# Design review: a minibinder for a Hyphomicrobiales histidine phosphatase family protein

Target sequence: MSRLFLFRHGKAAWAEPGMRDFDRKLDERGREEARAMGHLMKRRGLVPDRVICSTAVRAVETLDAINPSLHLEDVTTYEQNLYATDAPGYLEIASATDFDGDVMLVGHNPMLEDAALALSADGDEASLEHLHMGFRTAGLAIIRFDGPTSTFATDTGYLEAYLTPADA

Starting binder sequence: HKLTKKERKKLALKIYRKLRRLYGKAYKAYAEEVLDKSPFEVELENEADVLEAIAFMVSKMTPEQREEFKKLL

Co-folded model of the target and the binder:
């Protein structure tokens, strides 16, 4: 049994002239919502065993905002390809952890939305309905699989939850 | 009984996401040329916006690509 946590970074500020998209930071709302998601995850015992975070500044800041609640620093690695790859690439990165447990990816749309929909063969009806309408910033999808992380594959997961700051 | 507004948007989103996934260049062109946004930041609120995105992406496809895409619907 393993779970994949798909966590979209919080809302980002507009790029200043000359700023790379990579360097965009969270805005104030994005920081507040990320902190709220950290509290929500703590309250519900939703604590991943490993974290793989995009190197984009807004993703790093999102993880930093949840860590006062979750303390994931010692189980986090940073992966540049979460900024550059596609949804199959996200699945490959998660499955390469190859263990029995929960792994979280902190990343970007449209890759998170595409991955979440492709993996979820079935799920909680309300969660599926909300996810099909869009994967918002600071959104968290939790998908259960019957095997270790190496078995993550299209149409093999069960969407246990799709949580947003509205749930915090 | 006809499809509700919510059901029509959901169907349009399925088509849009399939195009976005299969025709990434057309999707990037839509984000950058029509919306003036990063492909990471596209948010479509209503059915009309989704249909506009679909129409734009289809307009970038060859007749062969359009025929192949029809088989996937």
């Amino acid at each position: 049994m393993s779970r994949l946590f798909l966590f979209r970074h919080g809302k980002a500020a507009w790029a200043e002239p000359g700023m790379r998209d990579f360097d965009r930071k969270l805005d104030e709302r994005g920081r507040e919502e990320a902190r709220a998601m950290g509290h929500l995850m703590k309250r519900r015992g939703l604590v991943p065993d490993r974290v793989i975070c995009s190197t984009a500044v807004r993703a790093v800041e999102t993880l930093d905002a949840i860590n006062p609640s979750l303390h994931l620093e010692d189980v986090t690695t940073y992966e540049q390809n979460l900024y550059a790859t596609d949804a199959p690439g996200y699945l490959e990165i998660a499955s390469a952890t190859d263990f029995d447990g929960d792994v979280m990816l902190v990343g970007h749309n449209p890759m998170l939305e595409d991955a979440a929909l492709a993996l979820s063969a079935d799920g909680d009806e309300a969660s599926l309905e909300h996810l099909h309408m869009g994967f918002r910033t600071a959104g968290l999808a939790i998908i259960r699989f019957d095997g270790p992380t190496s078995t993550f594959a299209t149409d093999t997961g069960y969407l246990e939850a799709y949580l947003t700051p509205a749930d915090a | 009984h006809k499809l509700t507004k919510k059901e029509r948007k959901k169907l349009a989103l399925k088509i849009y996401r399939k195009l976005r996934r299969l025709y990434g260049k057309a999707y990037k062109a839509y984000a950058e040329e029509v919306l003036d946004k990063s492909p990471f930041e596209v948010e479509l609120e209503n059915e009309a916006d989704v249909l506009e995105a679909i129409a734009f992406m289809v307009s970038k496809m060859t007749p062969e690509q359009r025929e192949e895409f029809k088989k996937l619907l």

All structures and binding outcomes here are computational predictions, and none has been measured.

## The binder loop and the target's R8, H9 and H108

Trial 1 applies K9L/F40D to the starting design, and the result is expected to be a far stronger binder. In the binder's loop, F40 lies against target Y83, H108 and M111. D40 instead forms salt bridges with target R8 and R58, and both packs against and hydrogen-bonds to H9 and H108. Hydrogen bonds involving the backbone also link it to target R8 and N109. A pocket of arginines and histidines plausibly suits a small anion better than an aromatic ring.

On binder helix 1, L9 keeps the lysine's contact with target M133, while Y27 on helix 2 gains one with target P110. The aspartate looks like the main contributor, though neither mutation is tested alone. Both carry forward in the current lead.

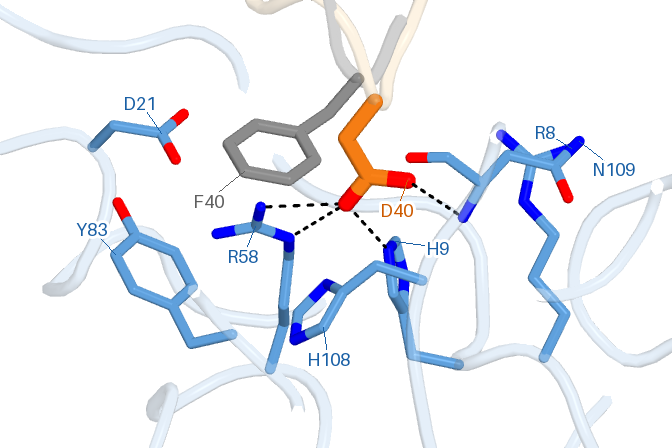
Binder F40D, with the old side chain in gray, the new one in orange and target residues, including R8, H9, R58 and H108, in blue. Only one of the repeated predictions is pictured each time, with dashes for its possible hydrogen bonds; only those that persist from model to model count as bonds in the text.

Trial 2, L13F/D40H, is far inferior to the current lead by the score. No reliable pose is predicted, so only the old contacts offer clues. Histidine lacks the negative charge that binder D40 presents to target R8 and R58, and phenylalanine may be too bulky where L13, on helix 1, meets target M133. Either could be responsible.

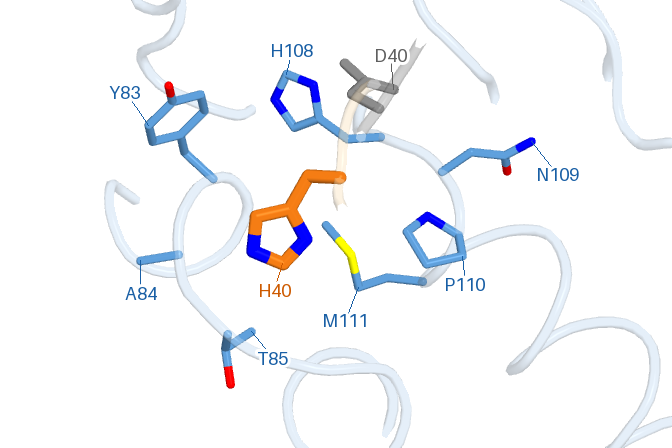
Binder D40H, shown with target residues including Y83, H108, N109 and M111.

## Helix 1 near the target's D114, and the adjoining loop site

Trial 3 makes the single mutation R20P and is expected to give a far weaker binder. In the current lead, R20 reaches from helix 1 to rest on target P110 and pair with the acidic E113 and D114. The variant cannot be placed with confidence. Proline both removes the charge and tends to break helices, and the two effects cannot be separated here.

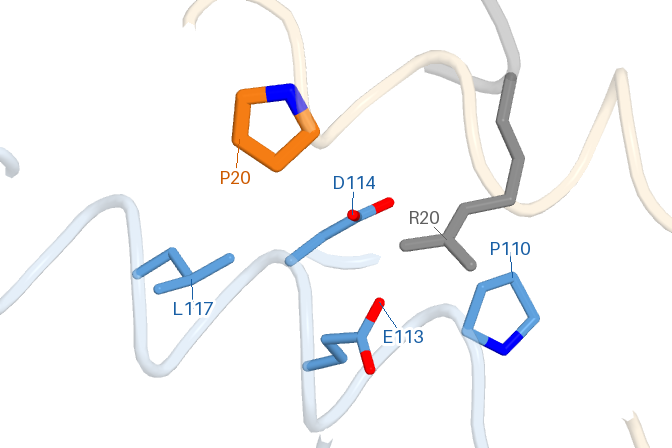
Binder R20P, laid onto the earlier design's pose beside target P110, E113, D114 and L117.

Trial 4 combines R21G/S38Y, which is far inferior by the score. Both original residues are peripheral: R21 on helix 1 grazes target D114, and S38 in the loop just reaches target D21, R24 and R58. Such light contacts do not explain why the variant lacks a dependable pose. Glycine may loosen the helix, or tyrosine may crowd the loop.

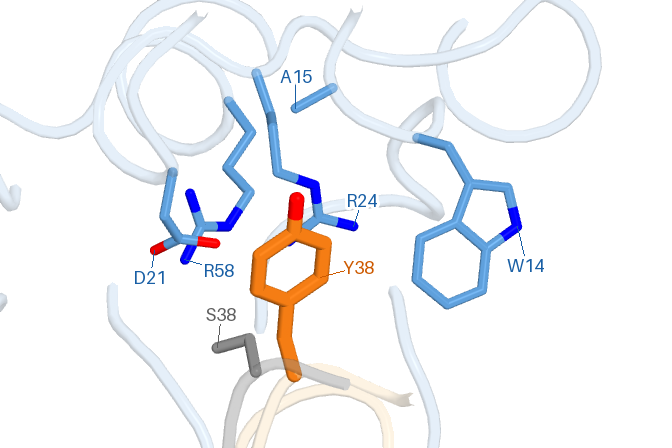
Binder S38Y, with target W14, A15, D21, R24 and R58.

With D40S/E43W in trial 5, the design is expected to be a far weaker binder. Both loop acids form salt bridges with target R8 in the current lead, and D40 also pairs with target R58. Neither replacement is charged, and the predicted placement becomes uncertain. Lost charge pairing is a likely cause, although the bulk of tryptophan could contribute.

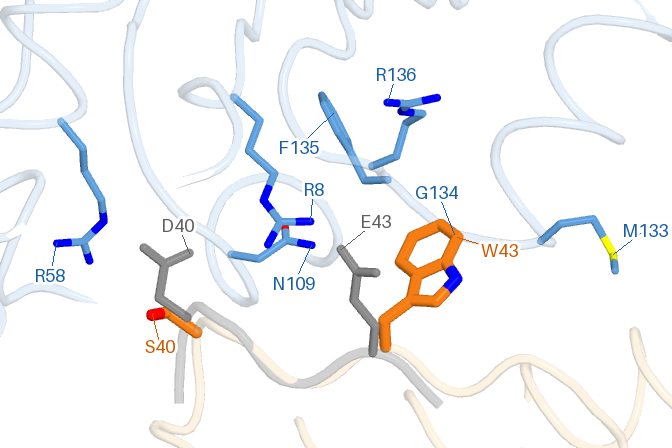
Binder D40S/E43W, with target residues including R8, R58, N109 and M133.

Trial 6 tests R21N alone, and it is inferior by the score. Arginine and asparagine each only brush target D114, so the contacts do not account for the drop. The positive charge may help near this acidic patch, or asparagine may be less suited to helix 1.

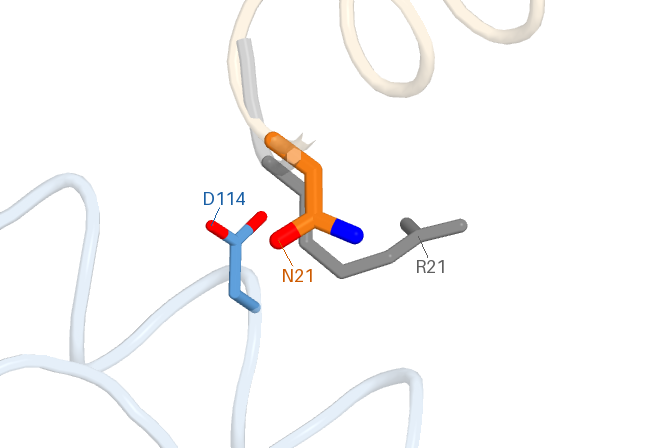
Binder R21N beside target D114.

## The loop acids and their partners on helix 1

Trial 7, L9F/E41S, is expected to be a weaker binder than the current lead. Binder F9 still rests on target M133, as the leucine does. In the loop, E41 lies along target R24 and forms salt bridges with R24 and R58, whereas S41 offers only a hydrogen bond to R24. Giving up the charge is the more visible cost, but the phenylalanine may share the blame.

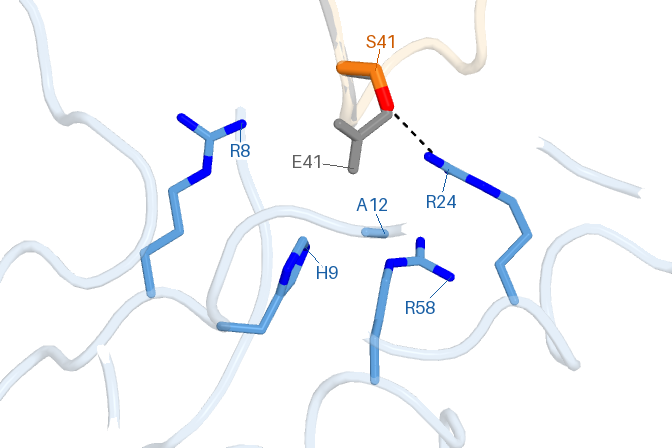
Binder E41S, with target R8, H9, A12, R24 and R58.

In trial 8, D40E/E43K proves far inferior by the score. Binder E40 keeps the salt bridges to target R8 and R58 and the hydrogen bond to H9, but loses H108 and the backbone hydrogen bonds. Binder K43 gives up the glutamate's bridge to target R8.

The pose also shifts. Binder K6 and K10 part from target E129, and L9 from target M133, while binder R21 settles against target D114 and A118 and binder K28 hydrogen-bonds to the backbone of target A84. A longer acid in the pocket and a positive charge near target R8 could each displace the binder.

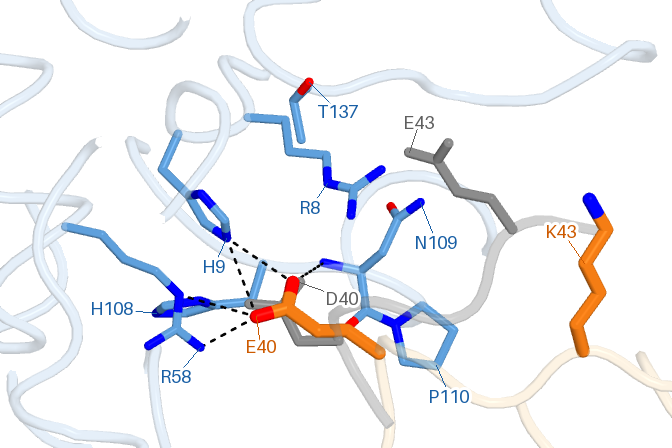
Binder D40E/E43K, with target residues including R8, H9, R58 and H108.

Trial 9 introduces R20L/E41V, and a far weaker binder is expected. Hydrophobic side chains replace charged ones at separate sites: binder R20 pairs with target E113 and D114, and binder E41 with target R24 and R58. No trustworthy pose emerges, plausibly because neither replacement can sustain those salt bridges.

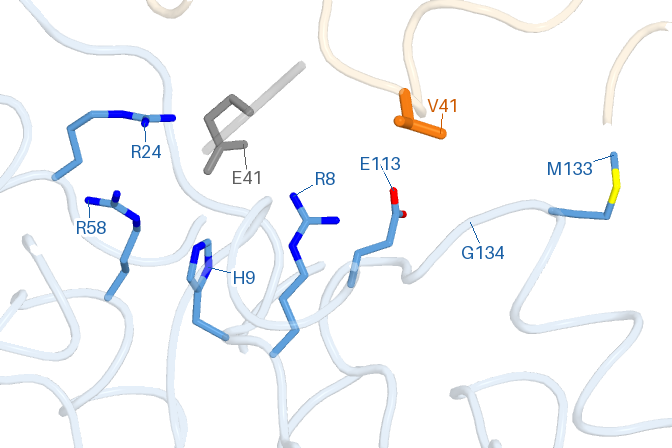
Binder E41V, laid onto the earlier design's pose with target residues including R8, R24 and R58.

Trial 10 pairs K10L/D40E and is inferior by the score. On helix 1, position 10 trades a salt bridge with target E129 for packing against H132 and M133. Binder E40 still engages target H9, H108 and R58, but lacks the salt bridge to R8 and the hydrogen bond to the N109 backbone. Binder Y27 also leaves target P110. Together with trial 8, this suggests that glutamate is too long for the pocket, though neither trial isolates it.

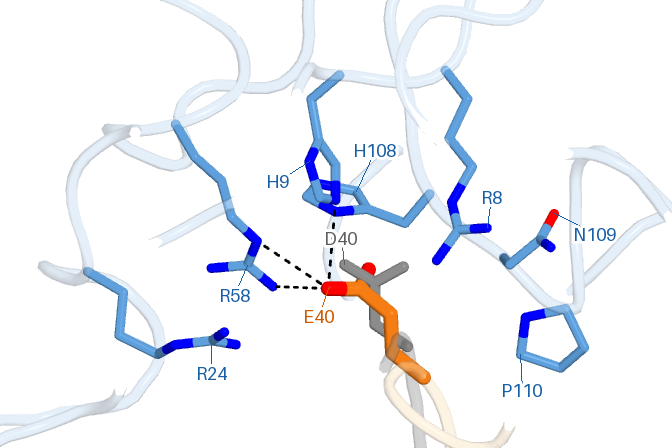
Binder D40E, with target residues including R8, H9, R58, H108 and N109.

Trial 11 changes only D40V, and the variant is expected to be a far weaker binder. Valine is close to aspartate in size, but its side chain can neither pair with target R8 and R58 nor hydrogen-bond to H9 and H108. This mutation alone leaves the complex without a reliable pose, the most direct evidence that the modelled interface depends on binder D40.

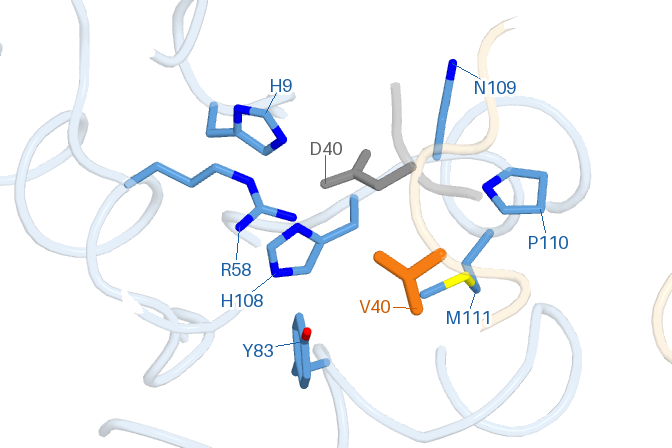
Binder D40V, with target residues including H9, R58, Y83 and H108.

Trial 12, E41D, is far superior by the score. The shorter loop acid keeps its salt bridge with target R24, but no longer packs against that residue or pairs with target R58. It also sits near the like charge of target D21. These contacts do not explain the gain; one possibility is that aspartate better supports the loop's bound shape. D41 joins L9 and D40 in the current lead.

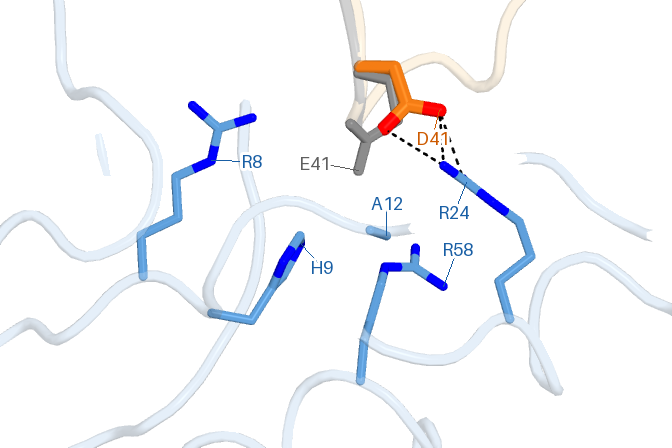
Binder E41D, with target R8, H9, A12, R24 and R58.

## Helix 3

Trial 13 makes A55S, which is about level with the current lead by the score. Neither alanine nor serine holds a lasting contact with the target from this position, so the added hydroxyl appears to matter little. The current lead keeps A55.

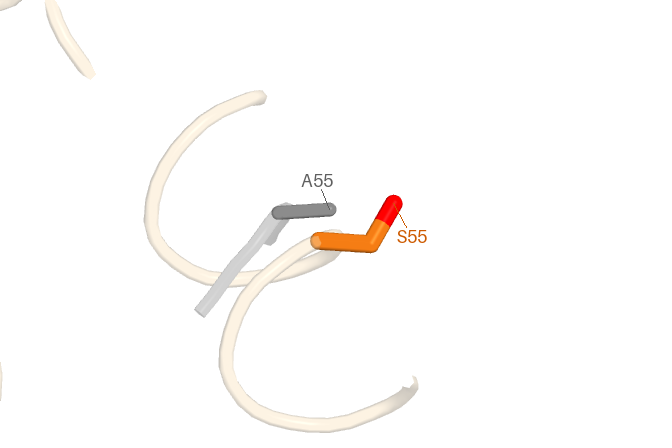
Binder A55S, with no target residue close enough to be drawn.

## Helix 1 along the target's E129 to M133, and the loop's flanks

Trial 14, R17N/P39H, is expected to yield a far weaker binder. From helix 1, R17 forms a salt bridge with target E113, lies against L117 and hydrogen-bonds to the backbone of H132. Binder P39, in the loop, only skims target N109 and P110. The variant has no convincing pose. Short, neutral asparagine probably cannot do the arginine's work, but losing the proline next to binder D40 could also unsettle the loop.

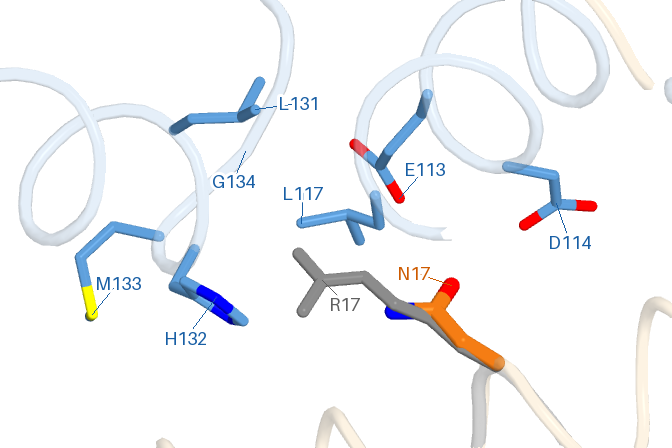
Binder R17N, laid onto the earlier design's pose with target residues including E113, L117 and H132.

Trial 15 reverses two charges with K6E/E43K and is inferior by the score. Binder K6 pairs with target E129 and rests on M133, while E43 only grazes target R8 in the current lead. Neither replacement holds a steady contact, and binder L9 and K10 also lose their hold on the target's E129 and M133 patch.

New contacts, from binder R21 to target A118, K28 to the target A84 backbone and S38 to target D21, do not compensate. The pattern resembles trial 8, which also includes K43, so charge repulsion at either mutated position is plausible.

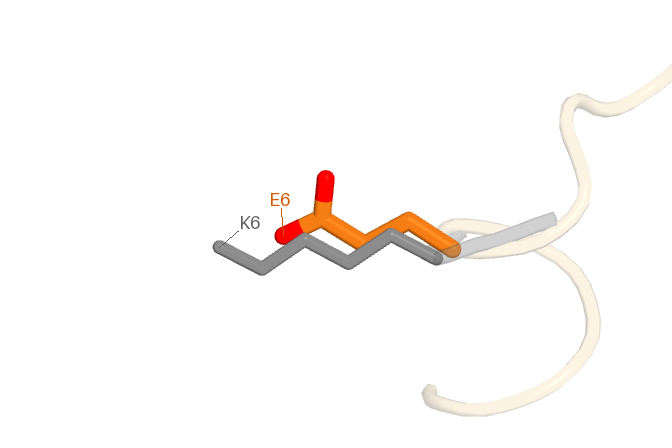
Binder K6E, with the old binder laid onto the new pose and no target residue close enough to be drawn.

In trial 16, S38R/D40G is expected to make a far weaker binder. Binder R38 turns a marginal contact into packing and a salt bridge with target D21, but G40 retains only the backbone hydrogen bond to target R8. Elsewhere, binder K6 gains packing on target E129 and E43 bridges to target R8, while K10 slips off target M133 and Y27 off target P110. The new contacts seem unable to make up for an emptied pocket.

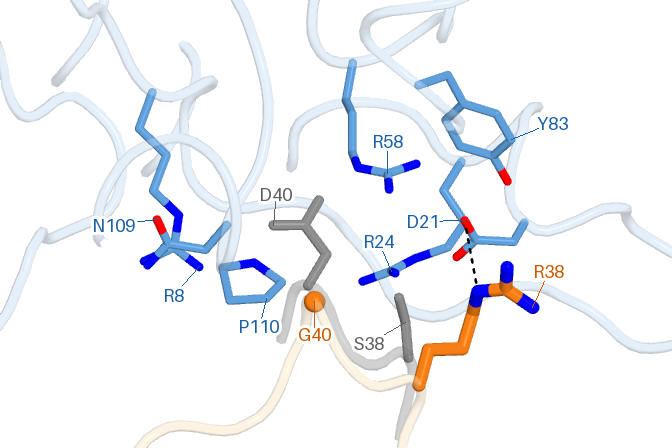
Binder S38R/D40G, with target residues including R8, D21, R24 and R58.

Trial 17, K10L/D36G, is superior by the score. Binder K10 pairs with target E129 and touches M133; L10 gives up the salt bridge and packs against both H132 and M133. Binder K6 adds packing against target E129. Loop position 36 has no persistent target contact before or after.

Leucine plausibly suits the histidine ring and methionine side chain, which would point to D40E as the liability in trial 10. Glycine may also help by freeing the loop, so the credit cannot be assigned. Both mutations enter the current lead.

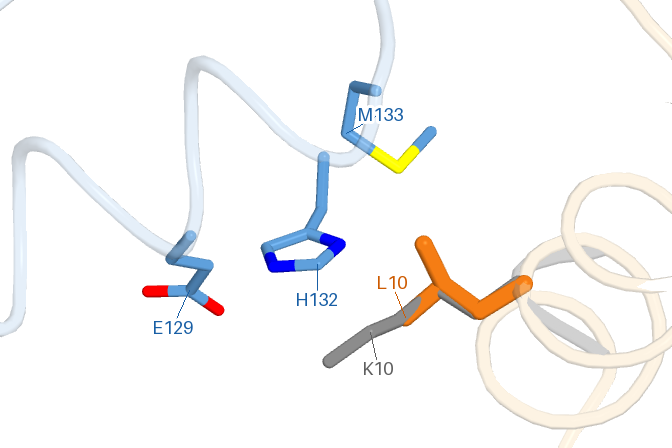
Binder K10L, with target E129, H132 and M133.

Trial 18 tries K6R/E43G and is expected to bind about as well as the current lead. Binder R6 lies against target M133 in place of the lysine's packing and salt bridge with E129, and G43 drops the bridge to target R8. Those bridges may be dispensable, or the mutations may offset each other. Neither is carried forward.

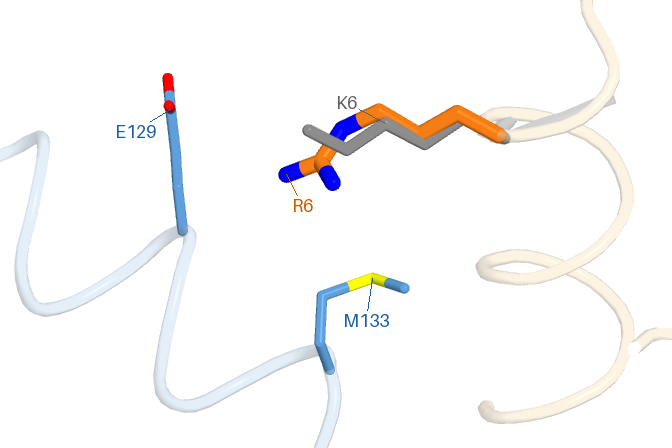
Binder K6R, with target E129 and M133.

## The whole interface

The best design overall comes from trial 17. It carries K9L/K10L/D36G/F40D/E41D and is expected to be a far stronger binder than the starting design, with a confidently predicted interface.

Final binder sequence: HKLTKKERLLLALKIYRKLRRLYGKAYKAYAEEVLGKSPDDVELENEADVLEAIAFMVSKMTPEQREEFKKLL

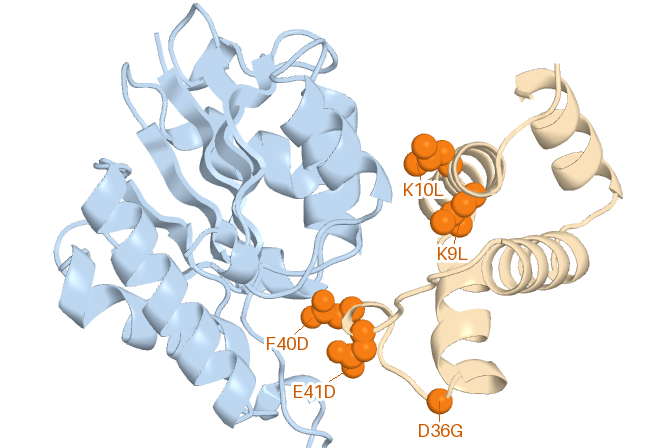
The whole final complex, with the target in pale blue, the binder in pale orange and the side chains that differ from the start as orange spheres.

Above all, the predictions favor aspartate at binder position 40, in the pocket formed by target R8, H9, R58, H108 and N109. Every variant that replaces it fares worse, even with glutamate. They also favor aspartate over glutamate at position 41, facing target R24.

On binder helix 1, the favored pattern is arginine at 17 and 20 against the target's acidic E113 and D114 patch, with arginine also preferred to asparagine at 21. Leucines at 9 and 10 cover target M133, with L10 reaching H132 too. The evidence for positions 9, 10 and 17 comes only from paired mutations.

Binder positions 6 and 43 appear more tolerant, accepting arginine and glycine together, though reversing both charges is disfavored. The predictions also argue against neutralizing the acids at 40 and 41, putting proline or glycine into helix 1 and, less certainly, adding bulk at loop positions 38 and 39.